Mutating a minibinder against a helix-turn-helix protein

Target, a helix-turn-helix protein from Akkermansia glycaniphila (possibly one domain of it): MEQKRIGLNIIGENLRRIRKSKKWTQTALIAHCQIMGWQLSRESLAKVETGLRRVNDAEVCLFAKVLRCPIDALMEGADEFLLAVARHGPDVS

Starting binder, 84 residues: SNFEGMSRLETLKEILKEEGGGESELGKILKILIYFIEAYRENPEKAMAKTKKKYPEAQKYFKSVDKAAELATEIIKKAKAKRQ

Predicted structure:
């Protein structure tokens, strides 16, 4: 039995999957981000893909633009995580 | 100039101005790199081809987005070191 860890974002697994489908390394994705003017580090990208870093709405849009994919593709299969990710924060009781 | 608060593209353009507008080898590289970055933001798919058409010598300096990004980083790093 395998359980997915509920992380700090809902797009990381899809982002990694889409990036790999294009045969891009993390370094390649970073290069595209940097050329677009987004100074995302490779370490930050790794954290996004593994759910260890939050992602805001602008960053979701930028990932979709760089990967030339619809935003829906980044959100695929996220329904069961939405409440947990939205409420996960410093005031969690 | 300390480049504080400037985007990478703005920084590259400032370095180009300090290089006398592109007559040095670094200035030539900067003109091509800036052109590529602007072309990429308009149309990522066609940017490399558009750049090669304008500057046939571009592939002497970079042949991929990865290499263009590395080159921009190296140029900015060296320029910041000089301003200490």
């Amino acid at each position: 039995m395998e359980q997915k860890r509920i992380g700090l974002n809902i797009i990381g697994e899809n982002l990694r999957r889409i990036r790999k489908s294009k045969k891009w390394t993390q370094t390649a994705l970073i290069a595209h981000c940097q050329i677009m003017g987004w100074q995302l580090s490779r370490e930050s990208l790794a954290k996004v893909e593994t759910g260890l870093r939050r992602v805001n709405d602008a960053e979701v849009c930028l990932f979709a633009k760089v990967l030339r994919c619809p935003i829906d593709a980044l959100m695929e299969g996220a329904d069961e995580f939405l409440l947990a990710v939205a409420r996960h924060g410093p005031d969690v009781s | 100039s300390n480049f504080e608060g400037m985007s990478r593209l703005e920084t590259l353009k400032e370095i180009l101005k300090e290089e006398g507008g592109g007559e040095s080898e670094l200035g030539k590289i900067l003109k091509i790199l800036i052109y590529f970055i602007e072309a990429y933001r308009e149309n990522p798919e066609k940017a490399m081809a558009k750049t090669k058409k304008k500057y046939p010598e571009a592939q002497k300096y970079f042949k991929s987005v990865d290499k263009a990004a590395e080159l921009a980083t190296e140029i900015i790093k060296k320029a910041k070191a000089k301003r200490q």

The site centers on the target's helical residues A31, H32, Q34, I35 and M36, with K65 and V66 in another helical stretch and W24, G37, Q39 and R68 in loops. All structures here are computer models, so every change in binding is a prediction rather than a measurement. Mutations always refer to the binder, and each candidate is built from, and compared with, the best design so far, initially the starting binder.

1. Q: R41, in binder helix 2, rests against target M36. What does R41→Y do? A: Computed binding goes down, and no reliable pose emerges. A rigid ring may fit here less easily than arginine's flexible chain.

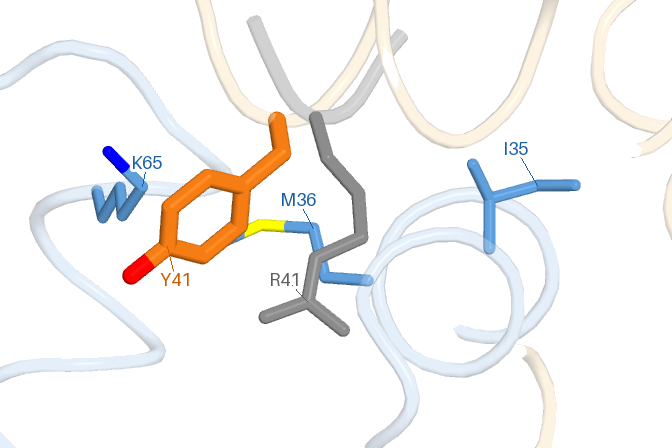
R41→Y near target I35, M36 and K65, with the old side chain gray, the new one orange and target residues blue. Here and below, any dashes link polar atoms that lie close in one sampled model; the text counts only contacts that most of the models share.

2. Q: Y40, in helix 2, hydrogen-bonds to target H32 and lies against H32, I35 and M36. What about Y40→F? A: Predicted binding is reduced, with the placement uncertain. Only the hydroxyl is removed, suggesting that its hydrogen bond helps anchor this pose.

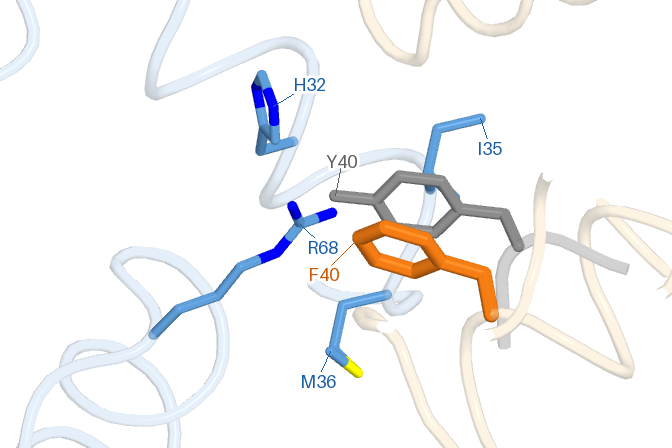
Y40→F near target H32, I35, M36 and R68.

3. Q: F36 in helix 2 touches target I35, and P44 in helix 3 has a backbone hydrogen bond with target R68. How do F36→M and P44→V fare together? A: Computed binding goes down, without a dependable pose. Both remove a rigid ring, and either could be responsible.

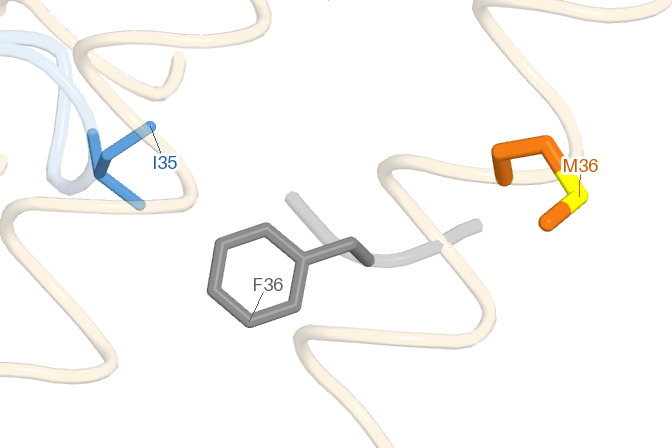
F36→M beside target I35, overlaid on the earlier pose.

4. Q: I15, in helix 1, has no lasting target contact, while Y40 meets target H32, I35 and M36. What follows from I15→L with Y40→N? A: Predicted binding is reduced and the pose is unresolved. Asparagine can hydrogen-bond but probably lacks tyrosine's reach and surface, although I15→L may also contribute.

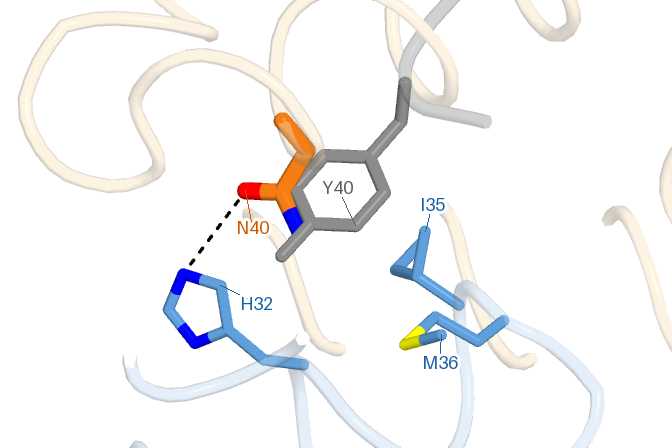
Y40→N near target H32, I35 and M36.

5. Q: D66, in helix 5, sits against target A31. What happens with D66→Y? A: Computed binding goes down, with no trustworthy placement. The added bulk or the lost negative charge could explain it.

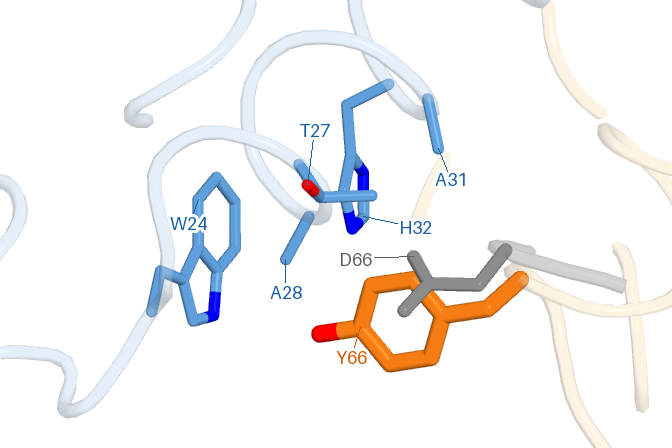
D66→Y near target W24, A31 and H32, overlaid on the earlier pose.

6. Q: R8, in helix 1, leans on target Q39. What is the effect of R8→S? A: Predicted binding is essentially unchanged, and the starting binder is kept. S8 makes no lasting contact, and binder D66 leaves target A31. The arginine apparently contributes little.

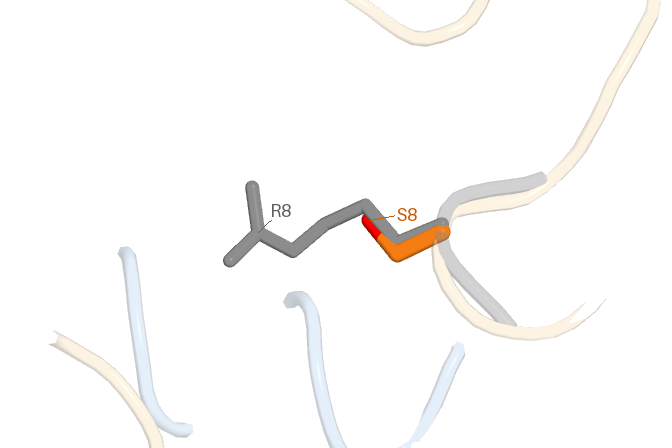
R8→S with the old binder overlaid on the new pose and no target residue near enough to draw.

7. Q: In helix 5, A68 grazes target I35 and T73 grazes target Q34. How does A68→F with T73→N perform? A: Computed binding goes down, and the model cannot place the binder with confidence. Phenylalanine might crowd the interface, but neither mutation is tested alone.

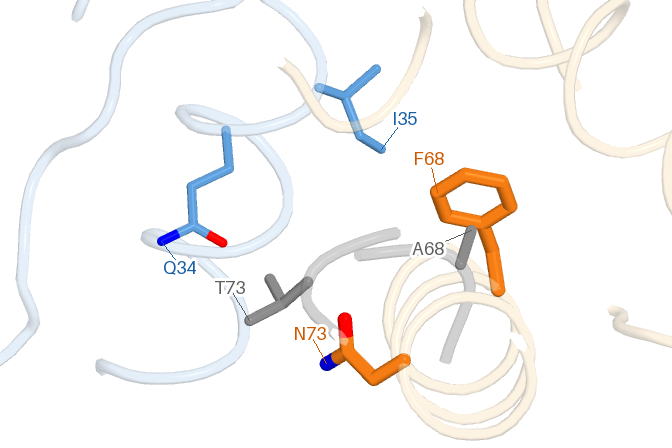
A68→F and T73→N near target Q34 and I35.

8. Q: P44 has a backbone hydrogen bond with target R68. What does P44→K do? A: Predicted binding is reduced, leaving the pose in doubt. Proline may shape the start of helix 3, and lysine also brings a positive charge near the target's arginine.

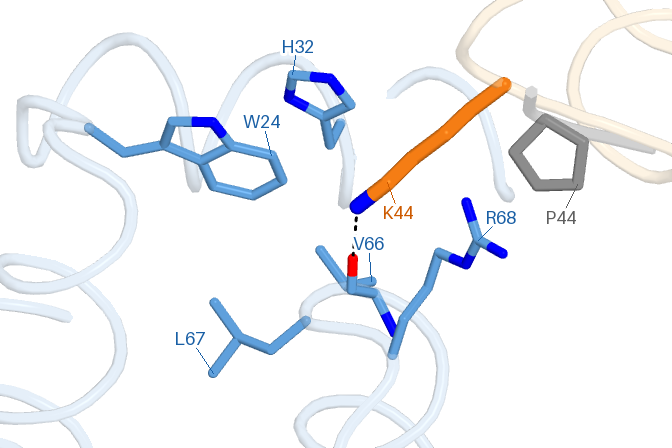
P44→K near target W24, H32, V66 and R68.

9. Q: V65, in helix 5, nestles against target A31, H32 and I35, while T73 brushes target Q34. What about V65→Y with T73→V? A: Computed binding goes down, and no firm pose is found. Tyrosine may be too large for valine's place, though T73→V could share the blame.

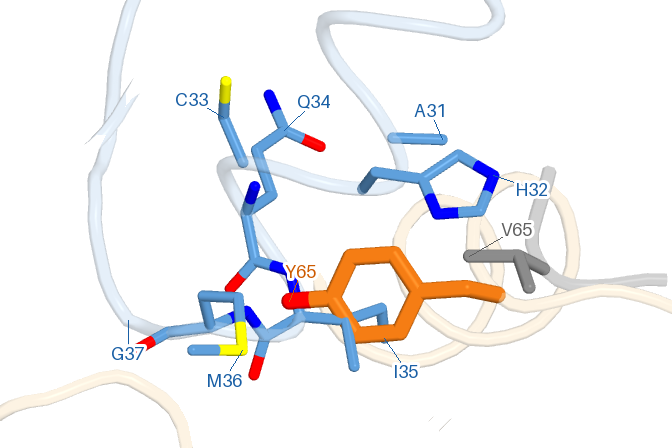
V65→Y near target A31, H32 and I35, overlaid on the earlier pose.

10. Q: Y40 and V65 both touch target H32 and I35. How do Y40→L and V65→F fare? A: Predicted binding is reduced, with an unreliable pose. Leucine cannot form tyrosine's hydrogen bond, and phenylalanine may overfill position 65; the effects cannot be separated.

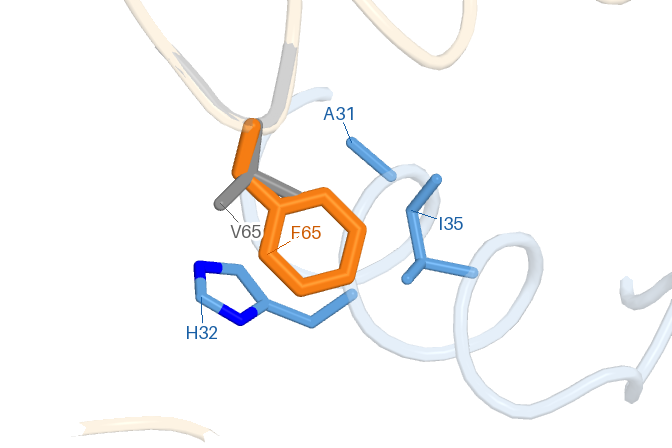
V65→F near target A31, H32 and I35, overlaid on the earlier pose.

11. Q: Y40 hydrogen-bonds to target H32, and E45, in helix 3, skims target R68. What comes of Y40→F with E45→L? A: Computed binding goes down, again without a settled pose. Y40→F does this alone, so we learn only that E45→L does not rescue it.

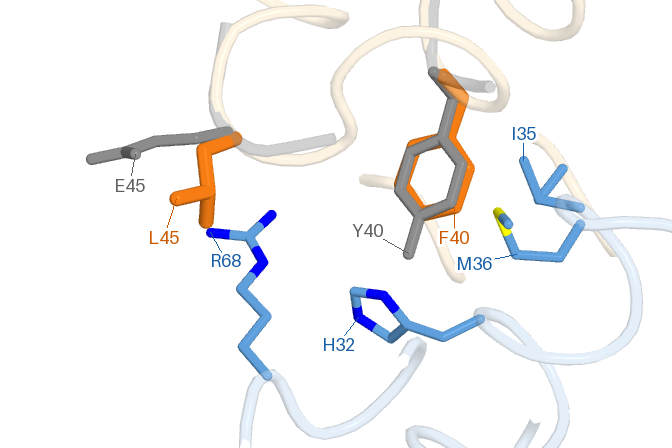
Y40→F and E45→L near target H32, I35, M36 and R68, overlaid on the earlier pose.

12. Q: R8 rests on target Q39. What happens with R8→Y? A: Predicted binding is greatly improved, making this the best design so far. The binder shifts, and Y8 lies against target A31 and Q34, with a backbone hydrogen bond to Q34. Binder R41 now hydrogen-bonds to the backbone of target Q34 and touches G37, while binder D66 hydrogen-bonds to target H32. Y40 gives up its contacts with target H32 and M36, so its hydrogen bond is not needed in every pose. The new ring probably offers a broad surface against the target helix.

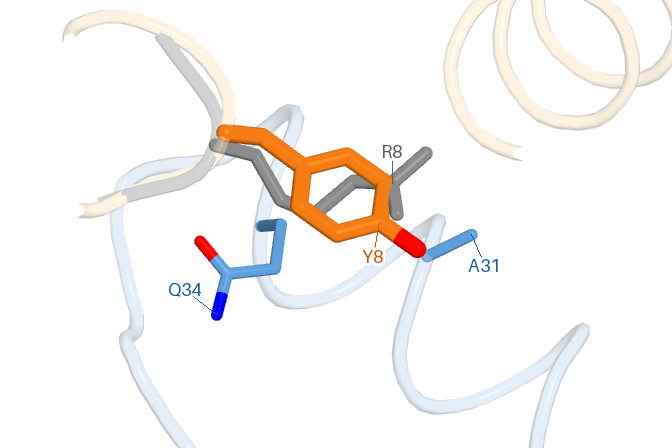
R8→Y near target A31 and Q34, with the old binder overlaid on the new pose.

13. Q: With Y8 carried forward, A49 in helix 3 has no lasting target contact, and A69 in helix 5 touches target A31 and H32. What about A49→E with A69→V? A: Computed binding goes down. E49 stays off the target, V69 adds target I35, and Y40 regains target M36. These extra contacts do not explain the decline.

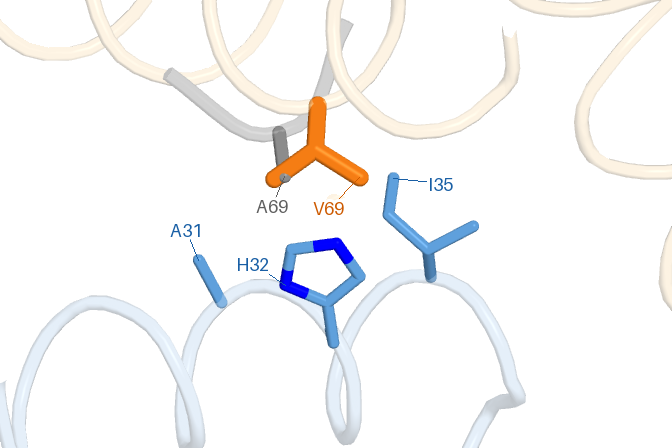
A69→V near target A31, H32 and I35.

14. Q: A69 touches target A31 and H32. What does A69→V do alone? A: Predicted binding is reduced. Valine again adds target I35, but its branched side chain may sit awkwardly in this version of the binder.

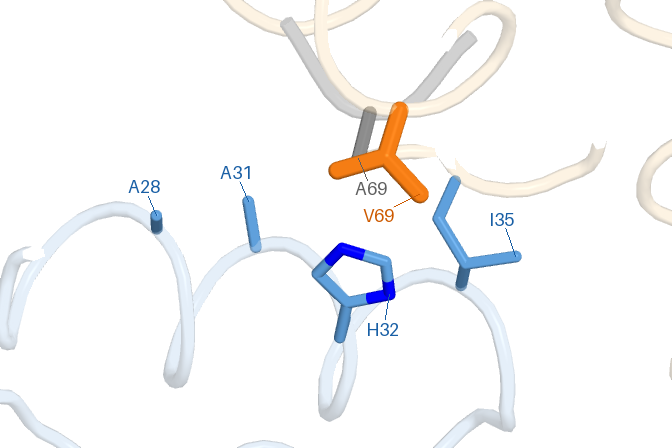
A69→V near target A28, A31, H32 and I35.

15. Q: I37, in helix 2, presses on target I35. What is the effect of I37→A? A: Computed binding goes down sharply. Alanine hardly reaches I35, Y8 loses target A31, and both Y8 and R41 lose their hydrogen bonds with target Q34. New contacts from Y40 and R41 to target M36, and from V65 to target H32, do not compensate. Isoleucine's nonpolar bulk probably supports the whole arrangement.

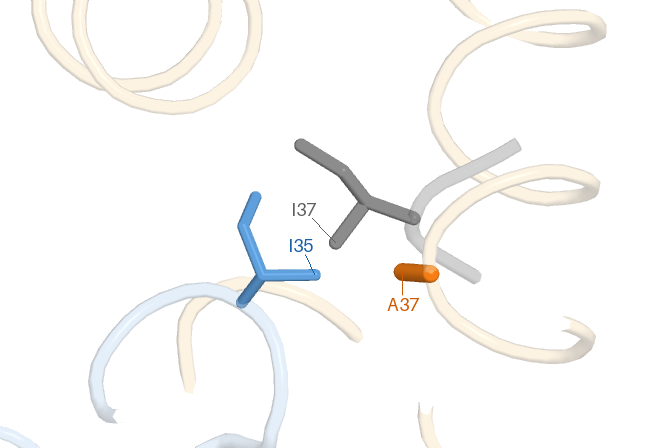
I37→A beside target I35.

16. Q: Y8 touches target A31 and Q34, with a backbone hydrogen bond to Q34. How does Y8→H fare? A: Predicted binding is greatly reduced. H8 still touches Q34 but loses A31 and the hydrogen bond. Its smaller, more polar ring seems a poor substitute.

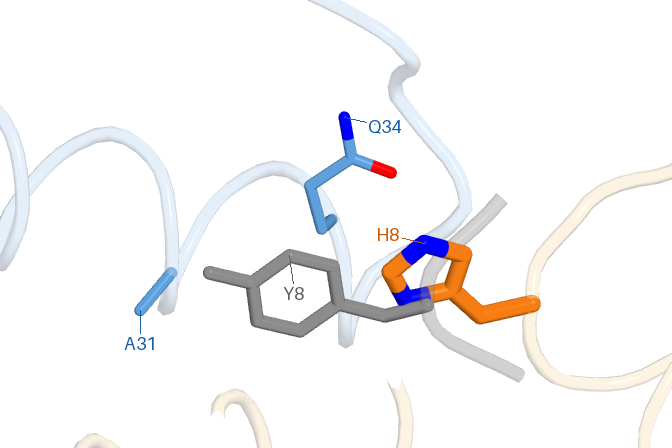
Y8→H near target A31 and Q34.

17. Q: M6, in the loop before helix 1, only brushes target Q39. What does M6→Q do? A: Computed binding goes down. Q6 gains a backbone hydrogen bond with Q39, so the contacts leave the loss unexplained.

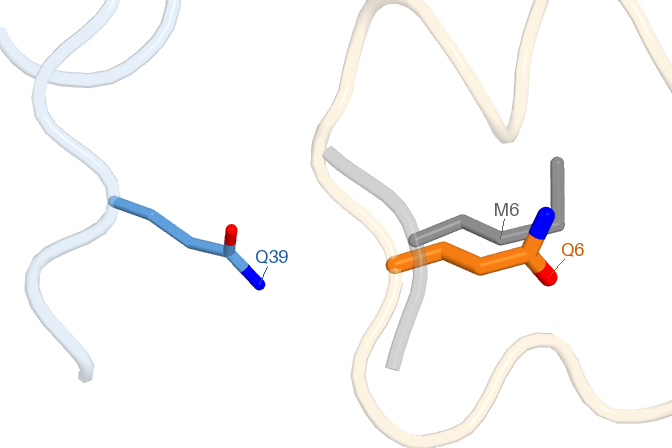
M6→Q beside target Q39.

18. Q: M48, in helix 3, has no lasting target contact, and A69 touches target A31 and H32. What follows from M48→F with A69→V? A: Predicted binding is improved, and both mutations join Y8 in the best design so far. F48 stays off the target, while V69 adds target I35. Y40 recovers its packing and hydrogen bond with target H32. Y8 trades target A31 for I35, and both Y8 and R41 lose their hydrogen bonds with target Q34. Since A69→V alone is unfavorable, F48 may adjust the binder's internal packing, though it is never tested separately.

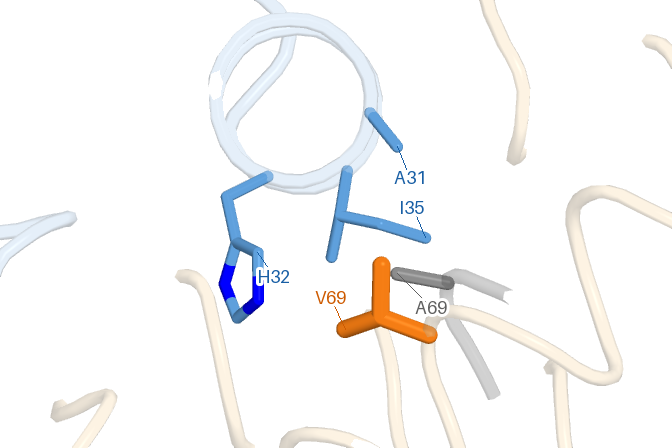
A69→V near target A31, H32 and I35.

19. Q: R41 now touches target M36 and hydrogen-bonds to the backbone of I35 and M36, while P44 meets target M36, K65 and R68. What about R41→I with P44→I? A: Computed binding goes down steeply, with no credible pose. Isoleucine offers neither arginine's side-chain hydrogen bonds nor proline's backbone constraint, and either loss could matter.

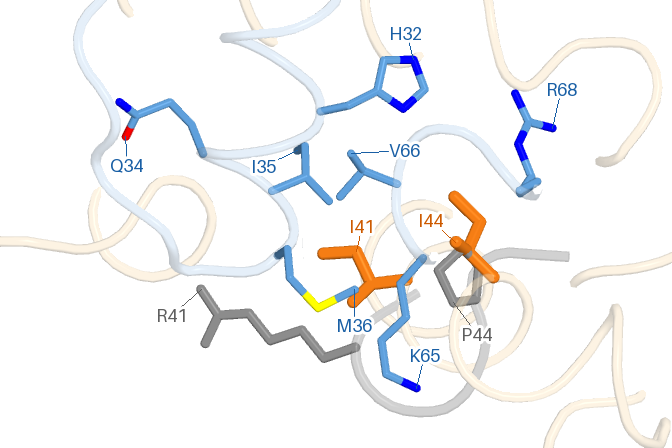
R41→I and P44→I near target I35, M36, K65 and R68, overlaid on the earlier pose.

The best design overall is candidate 18, carrying R8→Y, M48→F and A69→V. Its predicted binding is greatly improved over the start, and its interface is modeled with confidence.

Final binder: SNFEGMSYLETLKEILKEEGGGESELGKILKILIYFIEAYRENPEKAFAKTKKKYPEAQKYFKSVDKAVELATEIIKKAKAKRQ

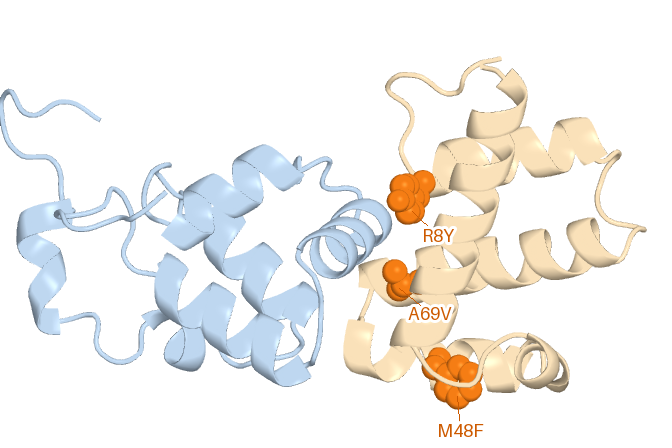
The final complex, with the target pale blue, the binder pale orange and side chains that differ from the start as orange spheres.

The predictions favor a binder that surrounds target I35 with aromatic and nonpolar side chains: tyrosine at 8, isoleucine at 37 and tyrosine at 40, which also hydrogen-bonds to target H32 and covers M36. Valine at 69 joins them, but is favored only alongside phenylalanine at 48. Arginine at 41 supplies hydrogen bonds to the target backbone at I35 and M36, and proline at 44 fits against target M36, K65 and R68.

At the edges of the final model, binder E45 and V65 touch target R68, and binder D66 forms a salt bridge with R68 and a hydrogen bond with target W24. Binder G5 and M6 make backbone hydrogen bonds with target Q39.

The predictions argue against shrinking I37, putting histidine at 8 or glutamine at 6, and replacing Y40, R41 or P44. Large rings in helix 5 also fare poorly, alone at 66 and in paired mutations at 65 and 68. An added contact does not by itself mean better predicted binding.